The target is a cyanobacterial 1,4-dihydroxy-2-naphthoyl-CoA hydrolase, shown here as a sequence that may be one domain of the enzyme. Its site comprised an exposed strand edge, the neighboring loops and the start of a helix. All structures here were computed rather than measured, so every effect on binding is a prediction.

Target sequence: MPFCHTRSIRFEETDAAGVMYFANLLALCHEAYEASLAAAGFDLRQFFSDASNPDNAIAVPIVHTAADFYRPLYCGDRVTVCLSPRQLGPDSFEIDYRLQRDAQSLARALTRHVCIQARSRQRCPLTTALLDWLRLNAEPA

Starting minibinder, 74 residues: EPENYFRIEIDIDYFSDDYDGDLGDVKVTVSAEVVGPDDEFFYDFFANFLDFLHRLRRLLRVLYFLLNFRFRRR

Here is the predicted structure of the unmutated complex.
């Protein structure tokens, strides 16, 4: 089952025409990504800590984002964001997002992520925790 | 795919060897595509996208980025 995140669109997320800013749509997708990690047991403060953390932590930056917008989203709309992550290689994965109101597709988005050592910025393999998260949230074949 | 859509792509290169500065080693490429003839809904997305680009450019003044616009109106 894909991970799904549901909430209402807030007034502060819309422009003067009442339509959600597309940057806030991408932020909504990232909110779903954060929620899926938390549901899998990640400590989000630690996971998203910056390179100043003395533990020489890994970082998982986004290197590519794409979004297709089909219909406007308005304040008060109840929107469901479902995500489907998939591994691209030993050090990378991609998340596909589908945004729906009821059964109507509103948008889709995609983020591509790479795993690096935060200080050296060298690519490194996905952690066991990320591999478990990928399996937990994968679309059935 | 629906025939009418507004598409955005953002590429962020954290590993560019051609970065030279004190400001971090990031190159950002942004492109947008409007497909569809005369839907005013898409013009609102375009205005929101321009506002996003303005905010992004100001946020990334310390970083170099490449802006790539394309509009396909048919």

The binder's first strand paired with target V63 to F69, while its helix lay over target F22. Each round mutated the parent sequence, meaning the best design up to that point. Mutations are always in the binder, and target residues are labeled as such.

## Round 1

F6M, Y14A and F45H together reduced predicted affinity, and the starting design was retained. F6 on the strand and F45 on the helix had both leaned against target F69, while loop residue Y14 had touched target P61 and V63. The variant could not be placed reliably, possibly because so much hydrophobic contact was altered at once.

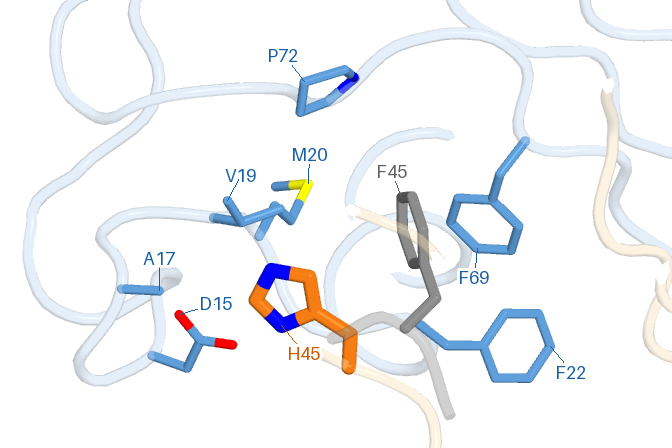
F45H near target F22, F69 and P72, with the old side chain gray, the new one orange and target residues blue. These views use one predicted model apiece and draw its polar contacts as dashes; the description keeps to bonds found in a majority of the models.

## Round 2

The computed effect of D17E, D44H and N48Q on binding was favorable, and all three were carried forward. On the helix, H44 hydrogen-bonded to target D15 and touched target V19, where D44 had made no lasting contact. Q48 kept the asparagine's bond to target D15 and added bonds to the backbone of target M20 and F22. Longer reach and the removal of an acid near target D15 plausibly helped. Loop position 17 stayed out of contact.

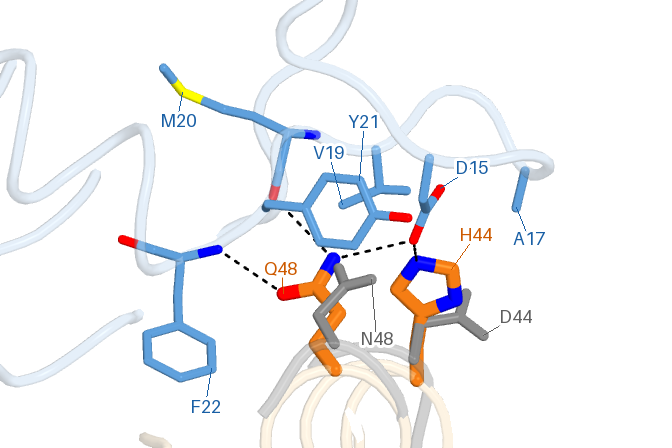
N48Q and D44H beside target D15, V19, M20, Y21 and F22.

## Round 3

The I8L, I12P and Q48D variant was predicted to associate far less readily than the parent sequence and was dropped. No dependable placement emerged, but the chemistry suggests two problems. Proline lacks the backbone NH available to I12 for pairing with target V63, and D48 would replace a hydrogen-bond donor with an acid beside target D15. I8L also reshaped a strand side chain that had met target F22 and F69.

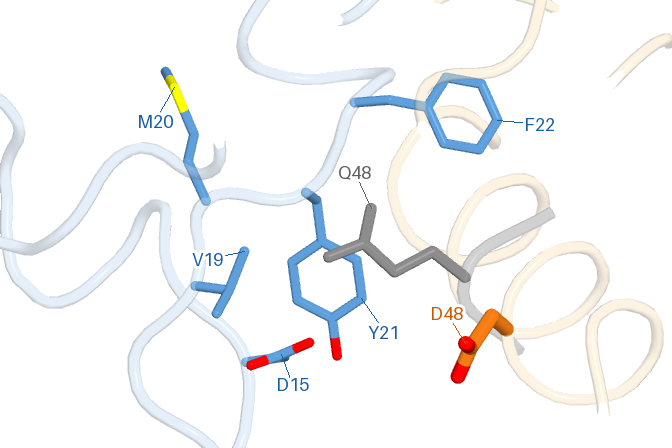
Q48D, laid onto the earlier design's pose, with target D15, M20, Y21 and F22.

## Round 4

F6M, E9Y, F15Q and F52V lowered predicted affinity and were discarded. The three phenylalanines had touched target F69, I116 and F22, respectively, and E9 had rested against target H64 and A66. Losing aromatic surface from strand, loop and helix may have been responsible, but the variant's position was too uncertain to tell.

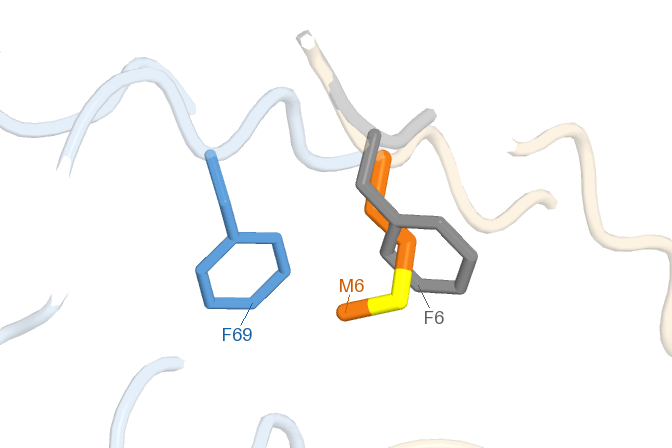
F6M next to target F69.

## Round 5

The modeled effect of L23G on binding was essentially null, so the parent sequence stood. This loop leucine had only grazed target R121, and glycine made no stable contact, suggesting that the side chain contributed little.

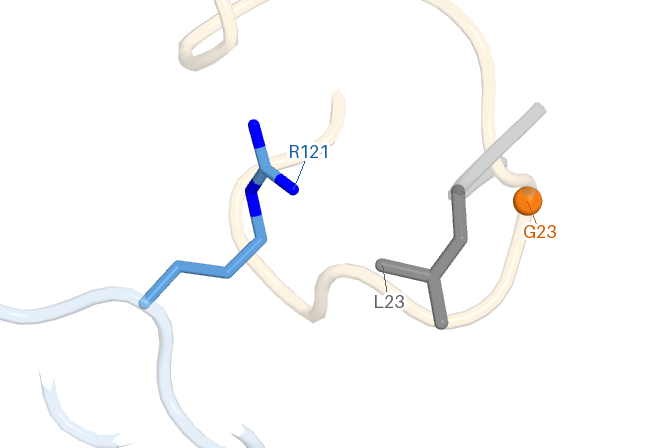
L23G with target R121.

## Round 6

With F41Y and Y64G, the binder was expected to associate about as readily as the parent sequence, and neither mutation was kept. On the helix, F41 had touched target R71 and P72, whereas Y41 retained only the proline contact. Binder loop position 64 did not engage the target in either form.

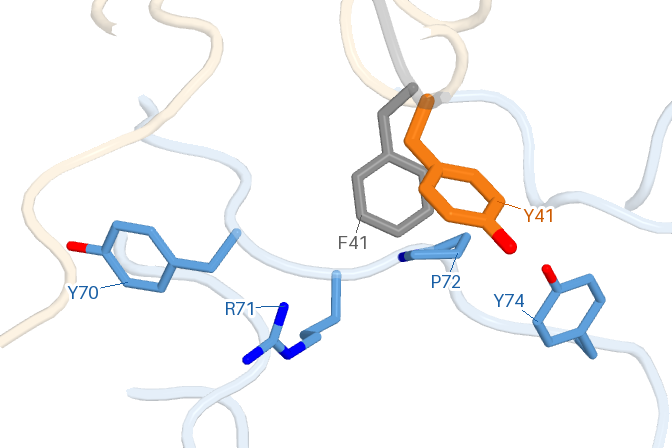
F41Y near target Y70, R71, P72 and Y74.

## Round 7

S16P and Y64G enhanced predicted affinity and entered the parent sequence. P16 merely brushed target R123 and G64 remained out of contact, but other residues shifted. Y14 left target P61 and V63 to hydrogen-bond with target R121, F15 reached target P61, and F6 gained target F22 while I8 lost target F69. Proline restricts the backbone and may have organized its loop, although it was not tested alone.

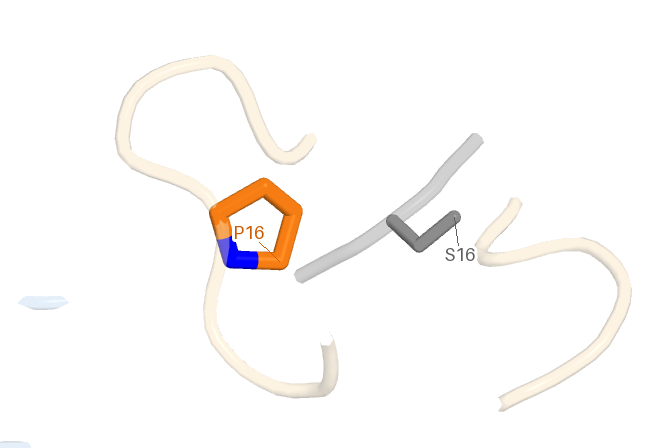
S16P, with the old binder laid onto the new pose and no target residue close enough to draw.

## Round 8

The predicted effect of P2V, E9W and F52K was strongly unfavorable, and they were rejected. P2 had rested on target Y70, E9 on target A66 and F52 on target F22. The variant found no convincing placement. A charged lysine facing a phenyl ring, or a bulky tryptophan on the paired strand, could each have been costly.

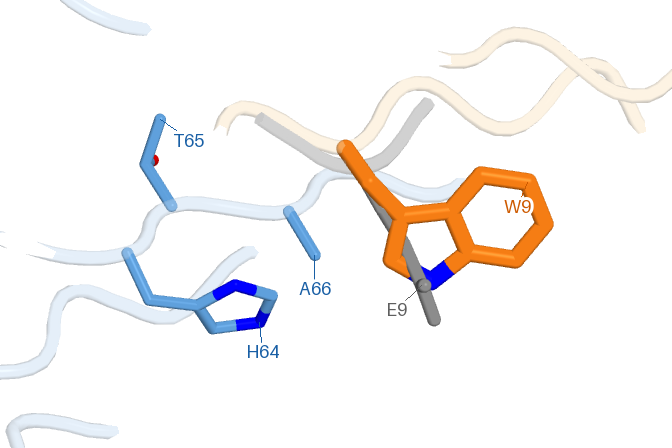
E9W alongside target H64, T65 and A66.

## Round 9

The I10G, Y14F and E17L variant was modeled as associating less readily than the parent sequence, which stayed in place. G10 preserved the backbone pairing with target T65 and added a bond to target H64, though glycine generally destabilizes strands. Lacking a hydroxyl, F14 lost the bond to target R121 and settled against target P61 and V63, while L17 touched that arginine. F15 lost target P61, V63 and V114, so F14 may have displaced a useful neighbor.

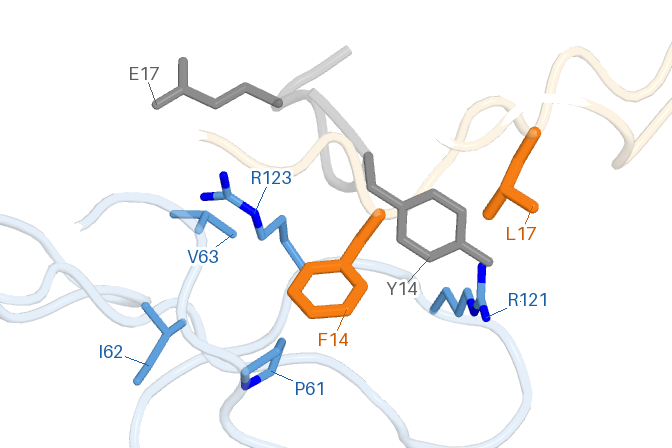
Y14F and E17L with target P61, V63, R121 and R123.

## Round 10

F41Y by itself reduced predicted affinity and was not adopted. The side chain moved from target Y70 to target R71 and P72, hydrogen-bonding to the arginine's backbone. Elsewhere, some contacts formed, but F6 lost target F22 and Y14 no longer rested against target R121. These mixed changes did not clearly explain the decline.

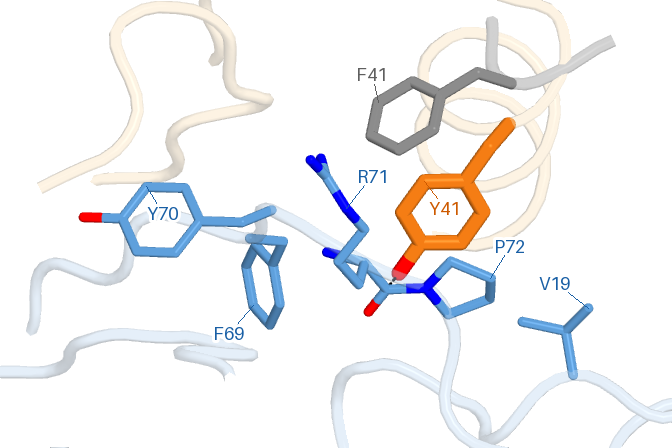
F41Y among target V19, F69, Y70, R71 and P72.

## Round 11

The computed effect of Y14R was favorable, and it joined the parent sequence. Where tyrosine had engaged target R121, arginine hydrogen-bonded to the backbone of target I62, and E9 regained contact with target H64. A long donor reaching a backbone carbonyl seemingly outweighed the nearby positive charge of target R121.

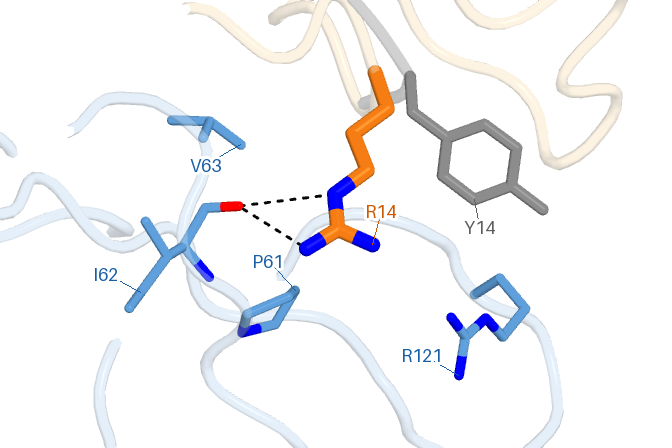
Y14R near target P61, I62, V63 and R121.

## Round 12

R14Q with F49L gave a variant expected to bind less readily than the parent sequence, and it was set aside. The shorter Q14 lost the bond to target I62 and only skimmed target V63 and R121. On the helix, L49 still met target F22 as phenylalanine had, making position 14 the likelier cause.

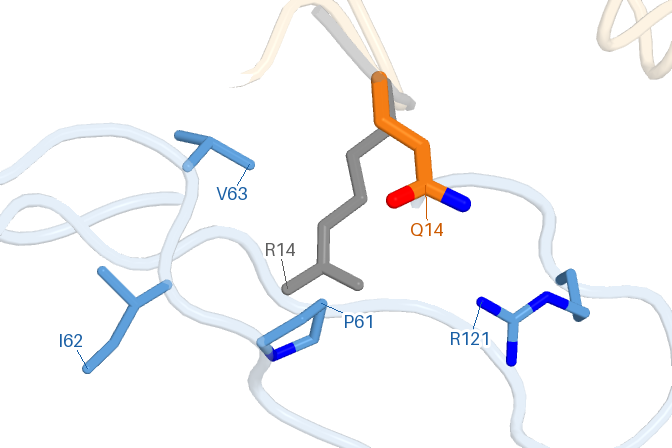
R14Q near target P61, I62, V63 and R121.

## Round 13

D11N, E17D and F52A sharply reduced predicted affinity and were not kept. N11 turned a marginal strand contact into a hydrogen bond with target H64, and D17 formed a salt bridge with target R123, albeit close to the acidic target D91. A52 still touched target F22, but F6 lost that contact. Thinner hydrophobic cover over this ring may have outweighed the polar gains.

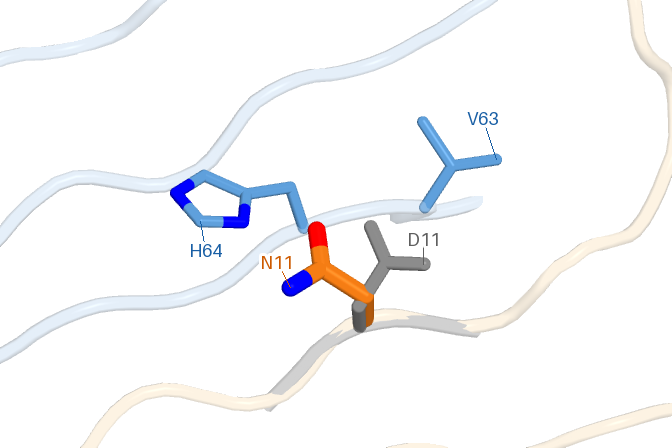
D11N beside target V63 and H64.

## Round 14

The modeled effect of R14E, F45L and Q48F was strongly unfavorable, leaving the parent sequence unchanged. E14 traded the bond to target I62 for a salt bridge with target R121, and L45 maintained contact with target F69. F48 lay against target D15 and Y21 but could not reproduce the glutamine's hydrogen bonds. Removing donors at both 14 and 48 probably cost more than the charge pairing returned.

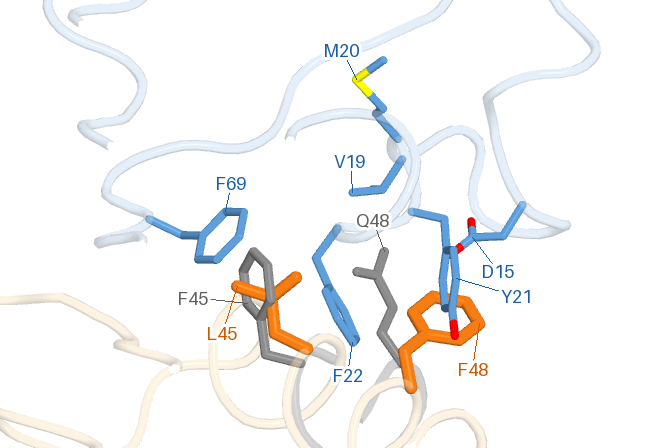
Q48F and F45L with target D15, M20, Y21, F22 and F69.

## Round 15

The F6L, Y19D, G21E and F49L variant was predicted to associate much less readily than the parent sequence and was abandoned. L6 still paired with target F69 but no longer reached target F22, which L49 continued to touch. In the binder's loop, D19 gave up the tyrosine's contact with target R121, and E21 lost the glycine's faint contact with target S120. Lost aromatic contact or an increasingly acidic loop could account for the drop.

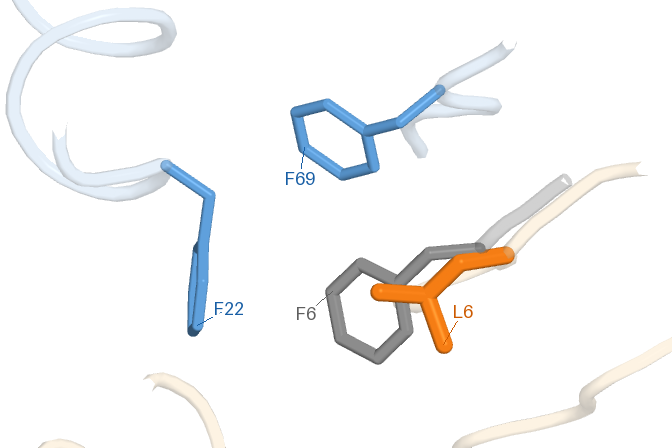
F6L with target F22 and F69.

## Round 16

L23G, F41Y, F45V and F49L together enhanced predicted affinity, and all four were carried forward. F41 had been only loosely engaged in this parent sequence, but Y41 nestled against target V19 and F69 through P72, hydrogen-bonding to the backbone of target R71. V45 and L49 preserved contact with target F69 and F22, respectively, and G23 stayed clear. Since F41Y had not helped earlier, smaller helix neighbors may have let the tyrosine seat more fully, though no variant isolated this.

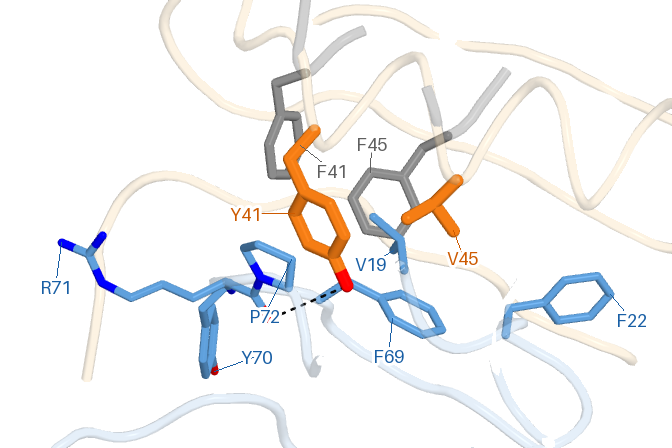
F41Y and F45V among target V19, F22, F69, Y70, R71 and P72.

## Round 17

The predicted effect of F15D, E17D and S31R was strongly unfavorable, and none was retained. F15 had fitted against target P61, V114, I116 and R121, with its backbone bonded to target R123. D15 in the binder kept none of this, and R14 also lost target I62. D17 and second-strand R31 made no lasting contact, so the likeliest cause was an acid replacing a ring at a largely hydrophobic patch.

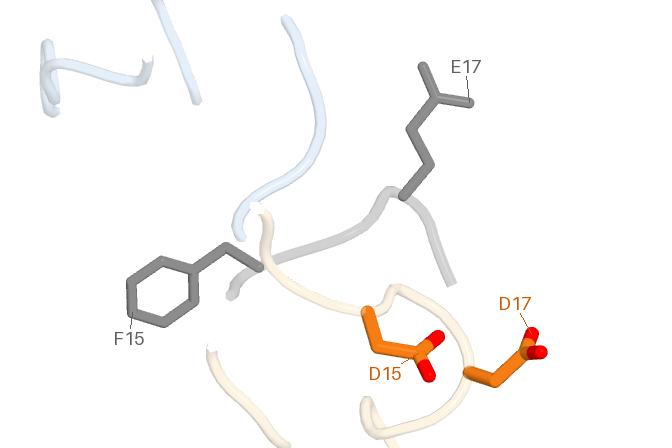
F15D and E17D, with the old binder laid onto the new pose and no target residue close enough to draw.

## Round 18

With E1L, N4W, D11L and P16W, the binder was expected to associate less readily than the parent sequence, which was kept. L1 touched target R108 but gave up a hydrogen bond to target Y70 and a salt bridge with target R98. W4 remained peripheral, and L11 touched target H64 without the aspartate's hydrogen bond. W16 reached target V63 and V114, perhaps crowding its neighbors, as I12, R14 and F15 all lost contacts.

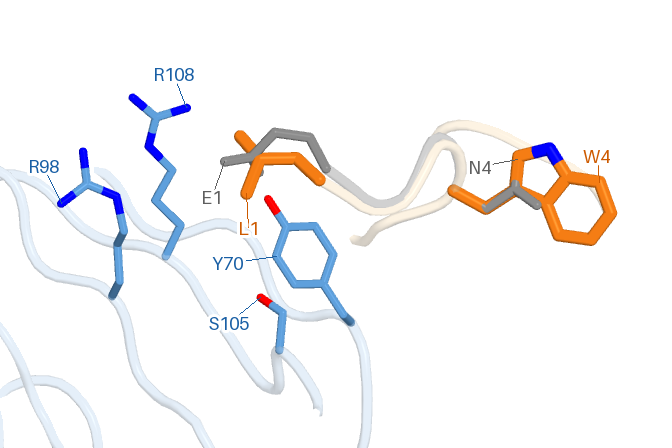
E1L and N4W near target Y70, R98, S105 and R108.

## What the predictions favor

The best design came from round 16 and combined Y14R, S16P, D17E, L23G, F41Y, D44H, F45V, N48Q, F49L and Y64G. It had a confidently modeled interface and was predicted to bind far better than the starting design.

Final sequence: EPENYFRIEIDIDRFPEDYDGDGGDVKVTVSAEVVGPDDEYFYHVFAQLLDFLHRLRRLLRVLGFLLNFRFRRR

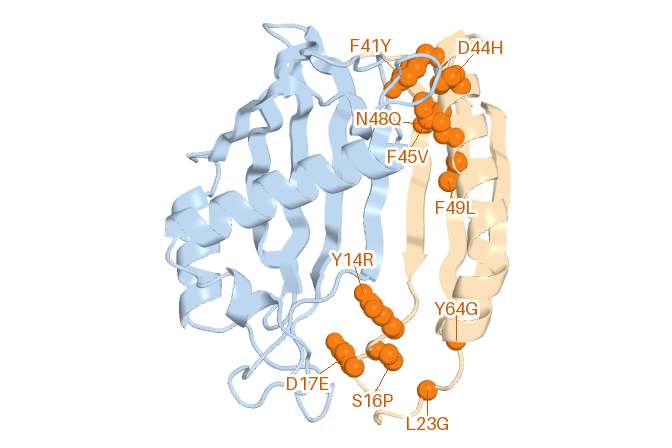
The final complex, with the target pale blue, the binder pale orange and side chains that differ from the start as orange spheres.

The predictions favor a binder strand that pairs through F6, I8, I10 and I12 with target F69, A67, T65 and V63. In the following loop, they favor a long donor at 14 for the backbone of target I62 and an aromatic ring at 15 for target P61, V114 and I116, with proline at 16.

On the helix, they favor H44 and Q48 as hydrogen-bond partners for target D15, with the glutamine also reaching the nearby backbone. Hydrophobic residues at 45, 49 and 52 covered target F69 and F22, and tyrosine at 41 was favored only in the combination that included smaller residues at 45 and 49.

Most evidence came from combined mutations, but it argues against proline in the paired strand, acids at 14, 15 or 48, and replacing F6 or F52. New salt bridges or extra hydrophobic bulk did not improve predicted binding in variants that gave up these established contacts.